# Changing an antibody Fv against a DUF503 domain-containing protein

Target, from an Acidobacteriota bacterium: MCVVEIHLIGSHSLKEKRRVLRRLKDQIRAKFNIAVAEIDHQDLWQRATLGMVSISSSREPLEACFSKVRAILEREIPGDLASFHVEFLS

Starting Fv, numbered sequentially along each chain: VH: EVQLVESGGGLVQPGGSLRLSCAASGFSYDDLDLHWVRQAPGKGLEWVAYIIGISGDAYYADSVKGRFTISADTSKNTAYLQMNSLRAEDTAVYYCARLKYFPSDSEEGGAYFAYWGQGTLVTVSS VL: DIQMTQSPSSLSASVGDRVTITCRASQSIDEELAWYQQKPGKAPKLLIYSADNLLSGVPSRFSGSRSGTDFTLTISSLQPEDFATYYCQQADELPFTFGQGTKVEIK

Predicted structure:
């Protein structure tokens, strides 16, 4: 499971935030077998929490997958990634 | 649960100043995104100002631009409305309010004022 | 700015009557409209969000509907506790704007 905090300081409306988030979610879904959603702060113009989950028979593919997700976020919203937290559940 | 408590209302002369406070609880420091909405006696509701806690970005109704300043102190979980150059038409009950997200049949839903304080009365009179 | 034209400004009705209040937005706001109830000396209370969704705990006699930029609040069978002023509000863009209110008096 991966939880990401995003601060979109340049967003001046809920619609602007949602446009950015939809683009990110679409990119992640297109490249990876990941379920992704906004799980908190949906009312806030400049803050978002994304939750992501994926399943594999071992830990190594999950680590590689979320490392690539982090790289996409850092490229697509440079400076806006406030935290990136990954947990592995057996 | 979110709770909002306004304070600082009172009687002030035209041209005077007053600072309102809104103490918030039930959410994190960085979520101090608050609105002020006022209601003149016997009149309807008027949106006044909005502060975004993480950036300090502020937005104002045209009727108060240049006279009112909204700010936030995240360490105290409190928003402020500094009101300068007060006029008789600024006489109102001032509410602190916060949006809550509600899902809809579409994926995106909307946000609406689910949280209100009890209001603080500002009277501008000679 | 988006103007919200609310009608009527007041009405009187008997317990059990069907009451209809309307708001018109000056431009498209999709479904981004709320209805609030306000009793004397109290803060507004959210009743309906996204035009037609009833907030949890609000009696089912309240309903909302939308046709284009026209929005309607209906109370199907008016009760004594429904004496209040009702406001619509567009939540599409700042400045958020409210209808002027409808005072419902029970006779």
């Amino acid at each position: 499971m991966c939880v990401v905090e995003i601060h979109l300081i340049g967003s001046h409306s809920l619609k602007e935030k949602r446009r950015v988030l939809r683009r990110l979610k679409d990119q992640i879904r297109a490249k990876f077998n990941i379920a992704v959603a906004e799980i908190d702060h949906q009312d806030l113009w400049q803050r978002a929490t994304l939750g992501m989950v994926s399943i594999s028979s071992s830990r190594e593919p999950l680590e590689a997958c979320f490392s690539k997700v982090r790289a996409i976020l850092e490229r697509e919203i440079p400076g806006d990634l406030a935290s990136f937290h990954v947990e592995f559940l057996s | 649960e979110v709770q909002l408590v306004e304070s600082g209302g009172g009687l002030v002369q035209p041209g005077g100043s007053l600072r309102l406070s809104c103490a918030a609880s039930g959410f994190s420091y960085d979520d101090l995104d608050l609105h002020w909405v006022r209601q003149a006696p016997g009149k309807g509701l008027e949106w006044v100002a909005y502060i975004i806690g993480i950036s300090g970005d502020a937005y104002y109704a045209d009727s108060v631009k240049g006279r009112f300043t909204i700010s936030a102190d995240t360490s105290k979980n409190t928003a402020y409305l500094q009101m300068n150059s007060l006029r008789a038409e600024d006489t109102a009950v001032y509410y602190c309010a916060r949006l809550k997200y509600f899902p809809s049949d579409s994926e995106e839903g909307g946000a609406y004022f689910a949280y209100w304080g009890q209001g603080t009365l500002v009277t501008v009179s000679s | 700015d988006i103007q919200m034209t609310q009608s009527p400004s007041s009405l009187s009705a008997s317990v059990g009557d069907r009451v209809t209040i309307t708001c018109r937005a000056s431009q498209s706001i999709d479904e981004e409209l709320a209805w609030y109830q306000q009793k004397p000396g109290k803060a507004p209370k959210l009743l309906i969000y996204s035009a037609d969704n009833l907030l949890s705990g609000v009696p089912s006699r309240f309903s909302g509907s939308r046709s284009g930029t026209d929005f309607t609040l209906t109370i199907s069978s008016l009760q004594p506790e429904d004496f209040a002023t009702y406001y619509c509000q567009q939540a599409d863009e700042l400045p958020f704007t409210f209808g002027q209110g409808t005072k419902v008096e029970i006779k």

All structures and binding effects here are predictions from computer-built interfaces, not measurements.

## Design 1: heavy D30K, I54L and A111L

The predicted verdict on heavy D30K, I54L and A111L is stabilizing for binding. In CDR-H3, L111 keeps alanine's contact with target D43 and also reaches L14, plausibly adding hydrophobic burial. In CDR-H2, L54 rests against target H7, I9 and Q46 as isoleucine did. Position 30 only grazes target R47 either way, and heavy D31 loses its hydrogen bond to target H41. The changes carry forward together as the current lead.

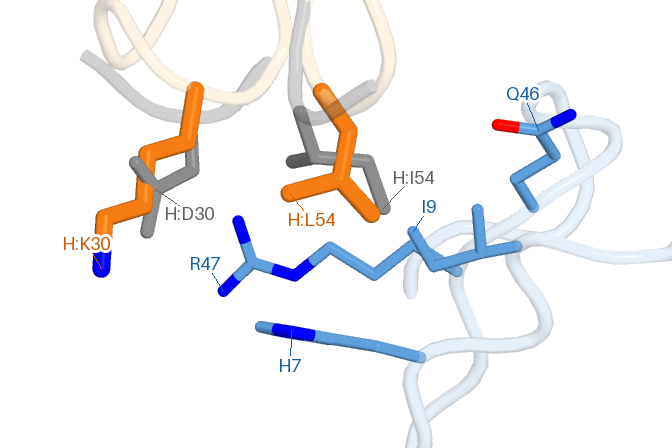
Heavy I54L and D30K near target H7, I9, Q46 and R47, with old side chains gray, new ones orange and target residues blue. Throughout, dashed lines are the polar contacts of just the one model drawn; the text counts only contacts that most of the models share.

## Design 2: heavy L54Q, Y101R and L111P

For heavy L54Q, Y101R and L111P, the predicted outcome is a large loss of affinity. The model cannot place this variant reliably, so its contacts are unknown. It gives up both leucines gained in Design 1 and the CDR-H3 ring lying against target Q42 and D43, which may cost nonpolar surface. The current lead stays.

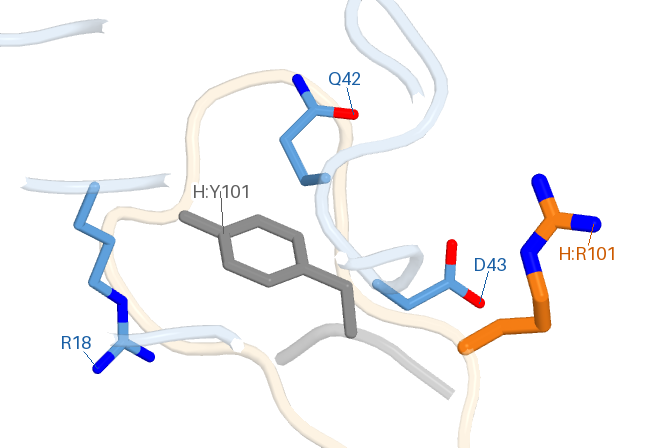
Heavy Y101R near target R18, Q42 and D43.

## Design 3: heavy S55I, Y59N and L111M

Modeling suggests that with heavy S55I, Y59N and L111M, the binder loses much of its affinity. No trustworthy pose emerges. Isoleucine cannot reproduce the hydrogen bond from S55 to target Q46, but that is only one possible cause, and all three changes are dropped.

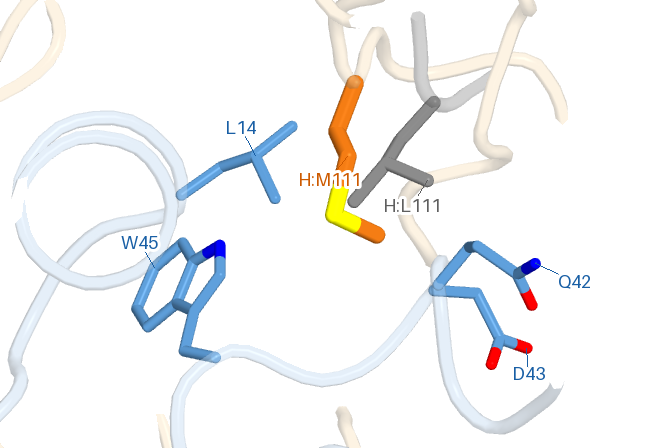
Heavy L111M near target L14, Q42, D43 and W45.

## Design 4: heavy Y101V and E108G, light D92E

Our model estimates that heavy Y101V and E108G with light D92E diminish binding. V101 still touches target Q42 but no longer D43. G108 forms a backbone hydrogen bond to target R18, but glutamate's salt bridge to R22 is gone. Light E92 keeps the salt bridge to target K15, and heavy Y29 gains contact with target H41. The losses seem to outweigh the gains, and the current lead stands.

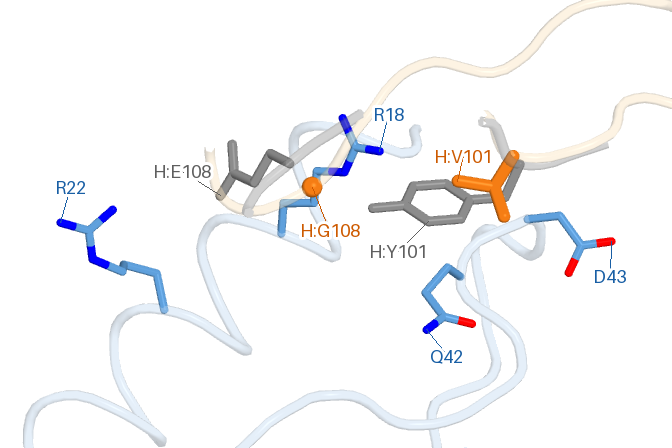
Heavy Y101V and E108G near target R18, R22, Q42 and D43.

## Design 5: heavy S55T, D57N and R98L

In the model, heavy S55T, D57N and R98L seem to hurt binding badly. The pose is uncertain. In the current lead, S55 and D57 hydrogen-bond to target Q46, while R98 pairs with target D43. Leucine cannot make that salt bridge, though the milder changes may also matter. None is kept.

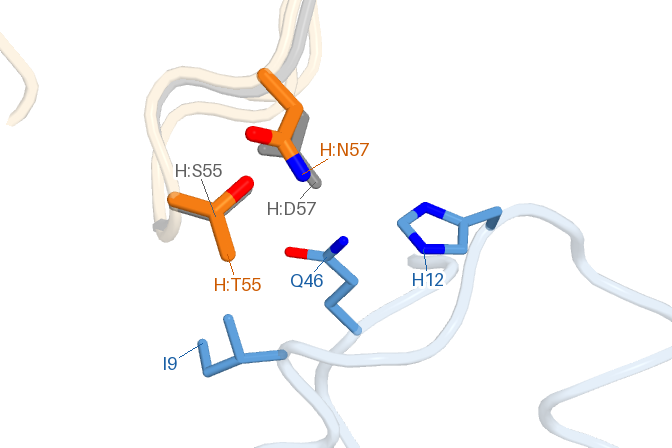
Heavy D57N and S55T, laid onto the earlier design's pose, near target I9, H12 and Q46.

## Design 6: heavy I52S, L54V and D57S

Heavy I52S, L54V and D57S are predicted to be strongly destabilizing for binding. The variant has no dependable placement. Each change shrinks a CDR-H2 side chain that touches target Q46, and I52 also covers W45, so the fit around this target loop may loosen. The current lead remains.

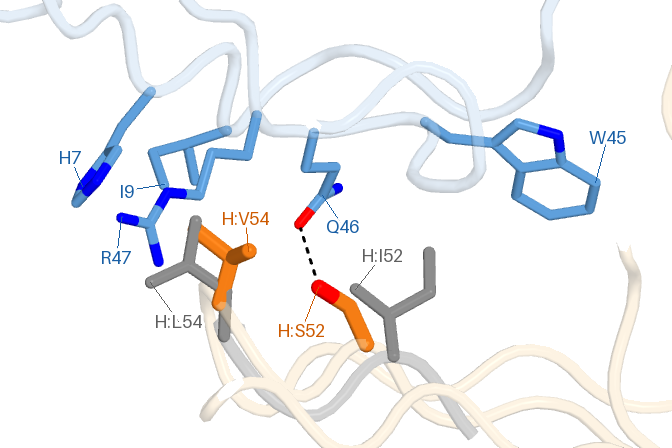
Heavy L54V and I52S near target H7, I9, W45, Q46 and R47.

## Design 7: heavy Y59G, light F96Y

For heavy Y59G with light F96Y, the prediction is a gain of affinity. Glycine gives up tyrosine's hydrogen bond to target H12 and its contact with W45, but other residues step in. Heavy D57 now bonds to target H12, heavy H35 meets target W45, and heavy D31 lies against target R47. Light Y96 brushes W45, where phenylalanine made no lasting contact. Removing a bulky ring may let its neighbors settle closer. This becomes the current lead.

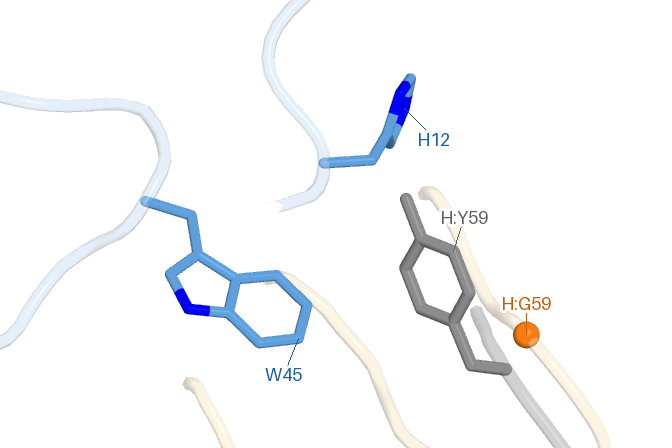
Heavy Y59G near target H12 and W45.

## Design 8: heavy S106D, E107D and G109Y

Modeling suggests that the binder gains affinity with heavy S106D, E107D and G109Y. Y109 keeps glycine's backbone hydrogen bond to target R18. Its ring now lies against target L14, E38 and Q42, and it hydrogen-bonds to K17, E38 and the Q42 backbone. Tyrosine suits such a mixed site, offering both nonpolar surface and a hydroxyl.

D107 forms salt bridges with target K25 and R29, which the longer glutamate did not hold, while position 106 stays unengaged. Light E32 gains a salt bridge to target R18 and heavy I52 reaches target H12, although heavy D31 and E108 lose close packing with target R47 and R18, respectively. All three changes enter the current lead.

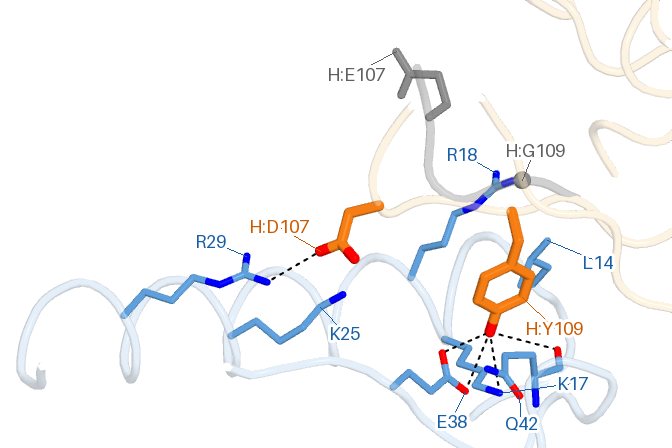
Heavy G109Y and E107D near target L14, K17, R18, K25, R29, E38 and Q42.

## Design 9: heavy I52L, D57K and L111E

Our model estimates that heavy I52L, D57K and L111E sharply diminish binding. L52 keeps isoleucine's partners, but K57 loses the hydrogen bonds to target H12 and Q46. E111 bonds to target W45 and loses contact with D43, perhaps through repulsion between the acids. New polar contacts elsewhere, including light E32 with target K15, apparently do not compensate. The current lead stays.

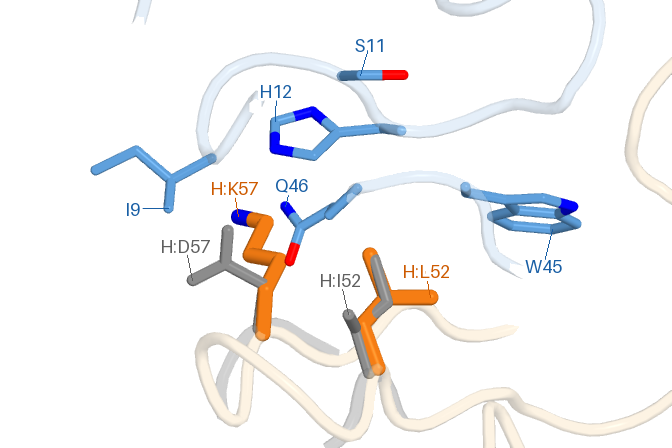
Heavy I52L and D57K near target I9, S11, H12, W45 and Q46.

## Design 10: heavy S55L, Y109R and L111M

Heavy S55L, Y109R and L111M look very harmful to predicted binding. Without a reliable pose, only the old contacts offer clues: the S55 hydroxyl beside target Q46 and the Y109 ring beside target L14 both disappear. The changes are discarded.

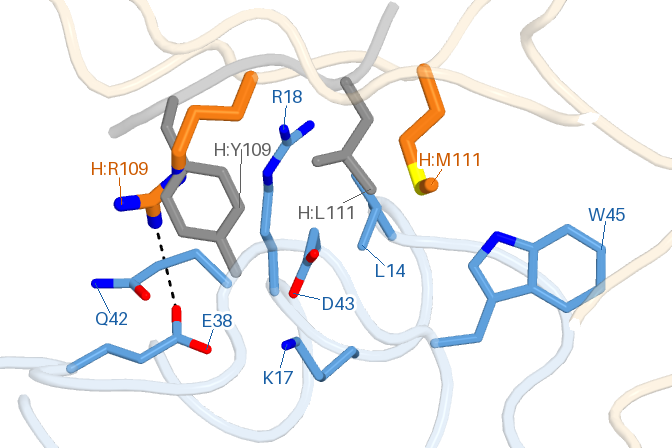
Heavy Y109R and L111M near target L14, K17, R18, E38, Q42, D43 and W45.

## Design 11: heavy L54M and Y109R

The computed verdict on heavy L54M and Y109R is strongly destabilizing. R109 merely skims target L14 and R18, losing tyrosine's hydrogen bonds, and its charge may be unwelcome beside target K17 and R18. M54 keeps target H7 and Q46 but loses I9 and R47. Heavy D107 also lets go of target R29. The current lead holds.

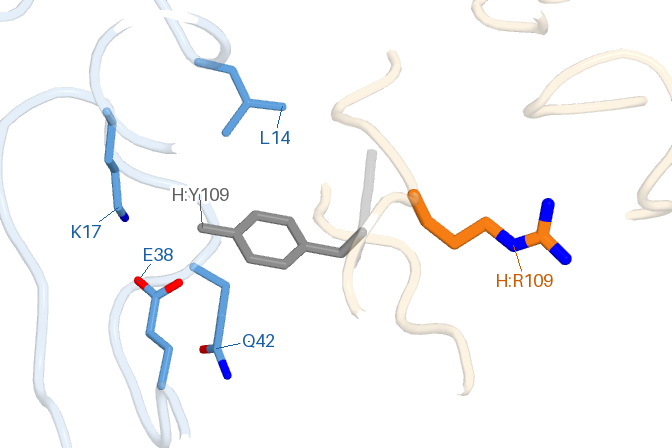
Heavy Y109R near target L14, K17, E38 and Q42.

## Design 12: heavy D33F, H35I and S55L

For heavy D33F, H35I and S55L, the expected outcome is a large loss of affinity. The binding geometry is unresolved. In CDR-H1, D33 and H35 sit against target L44 and W45, and more hydrophobic replacements may not fit there. S55L again removes the hydroxyl near target Q46. Nothing carries forward.

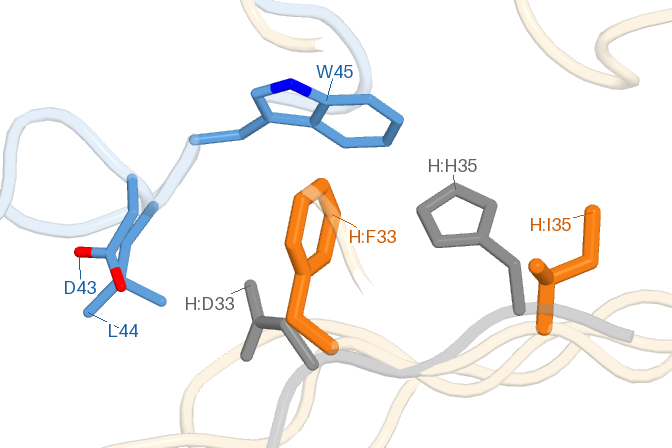
Heavy D33F and H35I near target D43, L44 and W45.

## Design 13: heavy Y101R and L111K, light E32W

Modeling suggests that with heavy Y101R and L111K and light E32W, affinity falls steeply. The model finds no convincing pose. Positive charges at positions touching target D43 might look complementary, but they replace packing side chains, and light W32 cannot form the salt bridge to target R18. The current lead is retained.

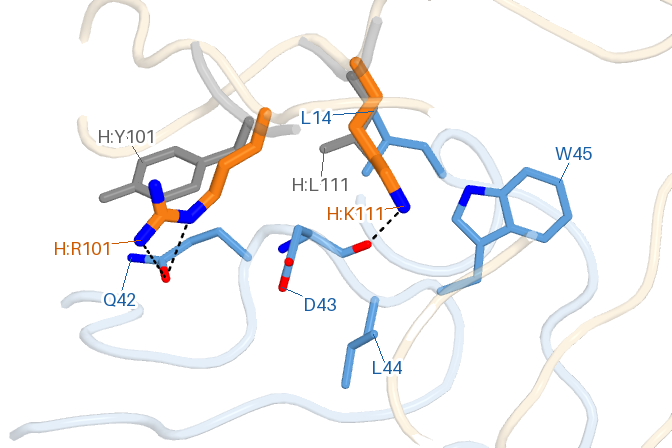
Heavy L111K and Y101R near target L14, Q42, D43, L44 and W45.

## Design 14: heavy D31Y, light D92S

Our model estimates that heavy D31Y with light D92S diminishes binding. Y31 lies against target H41, L44 and R47 and hydrogen-bonds to H41 and R47, but aspartate's salt bridge to R47 is lost. In CDR-L3, S92 hardly reaches target K15, ending another salt bridge. The added contacts seem not to repay the lost charge pairs, so the current lead stays.

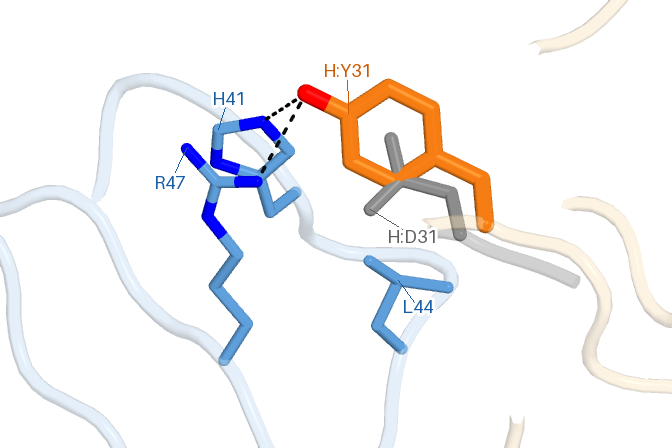
Heavy D31Y near target H41, L44 and R47.

## Design 15: heavy D57H, D107Q and Y109Q

In the model, heavy D57H, D107Q and Y109Q appear to hurt binding severely. H57 keeps the hydrogen bond to target H12 but not Q46. Neutral Q107 loses target K25 and R29, and Q109 retains only the backbone bond to R18. Heavy E108 also loses its salt bridge to target R18. Glutamine's polarity seems a poor substitute for charge or a ring here, and the changes are dropped.

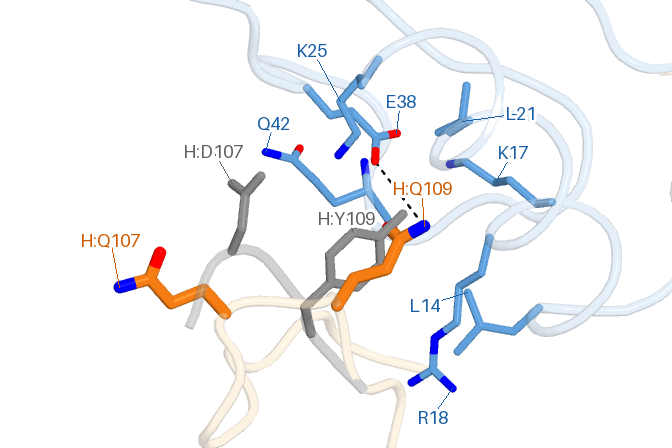
Heavy Y109Q and D107Q near target L14, K17, R18, L21, K25, E38 and Q42.

## Design 16: heavy D31H and Y50T

Heavy D31H and Y50T are predicted to destabilize binding. H31 trades aspartate's salt bridge with target R47 and its contact with L44 for a glancing touch on R47. T50 scarcely reaches target W45, probably leaving less cover than tyrosine gave. Heavy L54 also slips off target I9. The current lead stands.

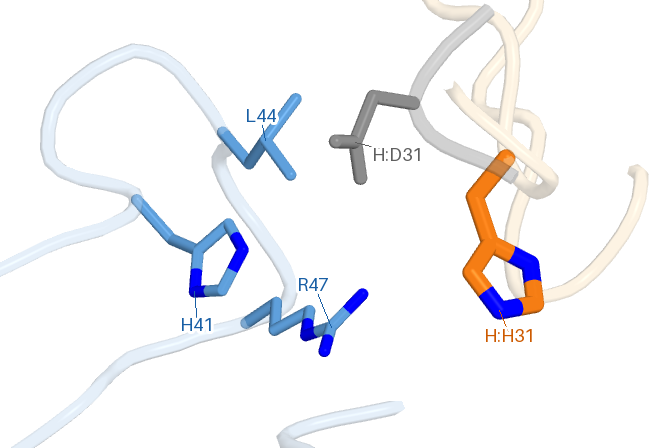
Heavy D31H near target H41, L44 and R47.

## Design 17: heavy L54Y, D107G and G110N

For heavy L54Y, D107G and G110N, the predicted outcome is a loss of affinity. Y54 keeps target H7 and I9 but loses Q46 and R47, and G107 forfeits the salt bridges to K25 and R29. N110 adds a hydrogen bond to target R18, which glycine only brushed, while heavy Y109 loses its bond to the target Q42 backbone. The trade appears unfavorable, and the current lead remains.

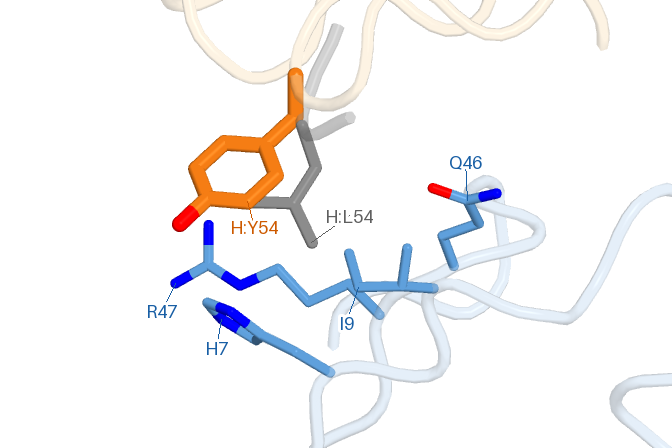
Heavy L54Y near target H7, I9, Q46 and R47.

## The final design and what the target wants

Design 8 is the best overall, with a confidently modeled interface and far better predicted binding than the start. It carries heavy D30K, I54L, Y59G, S106D, E107D, G109Y and A111L, plus light F96Y.

Final sequence: VH: EVQLVESGGGLVQPGGSLRLSCAASGFSYKDLDLHWVRQAPGKGLEWVAYIIGLSGDAGYADSVKGRFTISADTSKNTAYLQMNSLRAEDTAVYYCARLKYFPSDDDEYGLYFAYWGQGTLVTVSS VL: DIQMTQSPSSLSASVGDRVTITCRASQSIDEELAWYQQKPGKAPKLLIYSADNLLSGVPSRFSGSRSGTDFTLTISSLQPEDFATYYCQQADELPYTFGQGTKVEIK

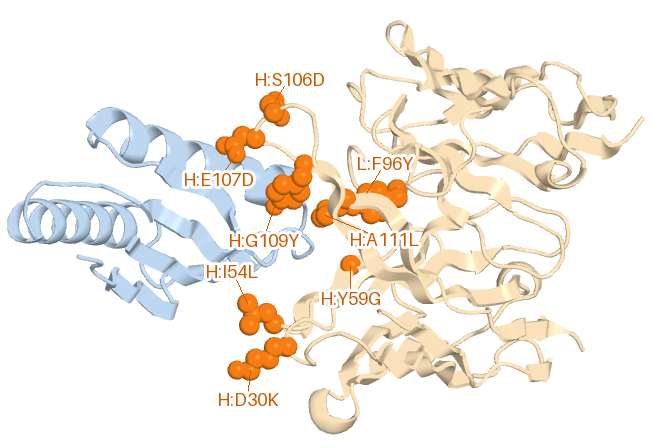
The final complex, with the target pale blue, the binder pale orange and side chains that differ from the start as orange spheres.

Because changes always come in groups, each position's role is an inference. The predictions favor acids facing the target's basic residues: heavy D107 for K25 and R29, heavy E108 and light E32 for R18, E108 also for R22, light D92 for K15, and heavy D31 for R47. Heavy R98 supplies the opposite charge for target D43.

They also favor tyrosine at heavy 109, bridging target L14, K17, E38 and Q42, with heavy L111 and Y101 against target D43. Around target W45, they favor cover from heavy H35, Y50, I52 and L99 and light L94 and Y96, while heavy 59 can be glycine, at least alongside light Y96. Near target H7, I9, H12 and Q46, the preferred set is aliphatic heavy L54 with small, hydrogen-bonding S55 and D57.

The predictions argue against neutralizing the salt-bridging acids, putting charges at heavy 101, 109 or 111, or enlarging heavy 55. New contacts alone are no assurance of better predicted binding when they displace charge pairs or close packing.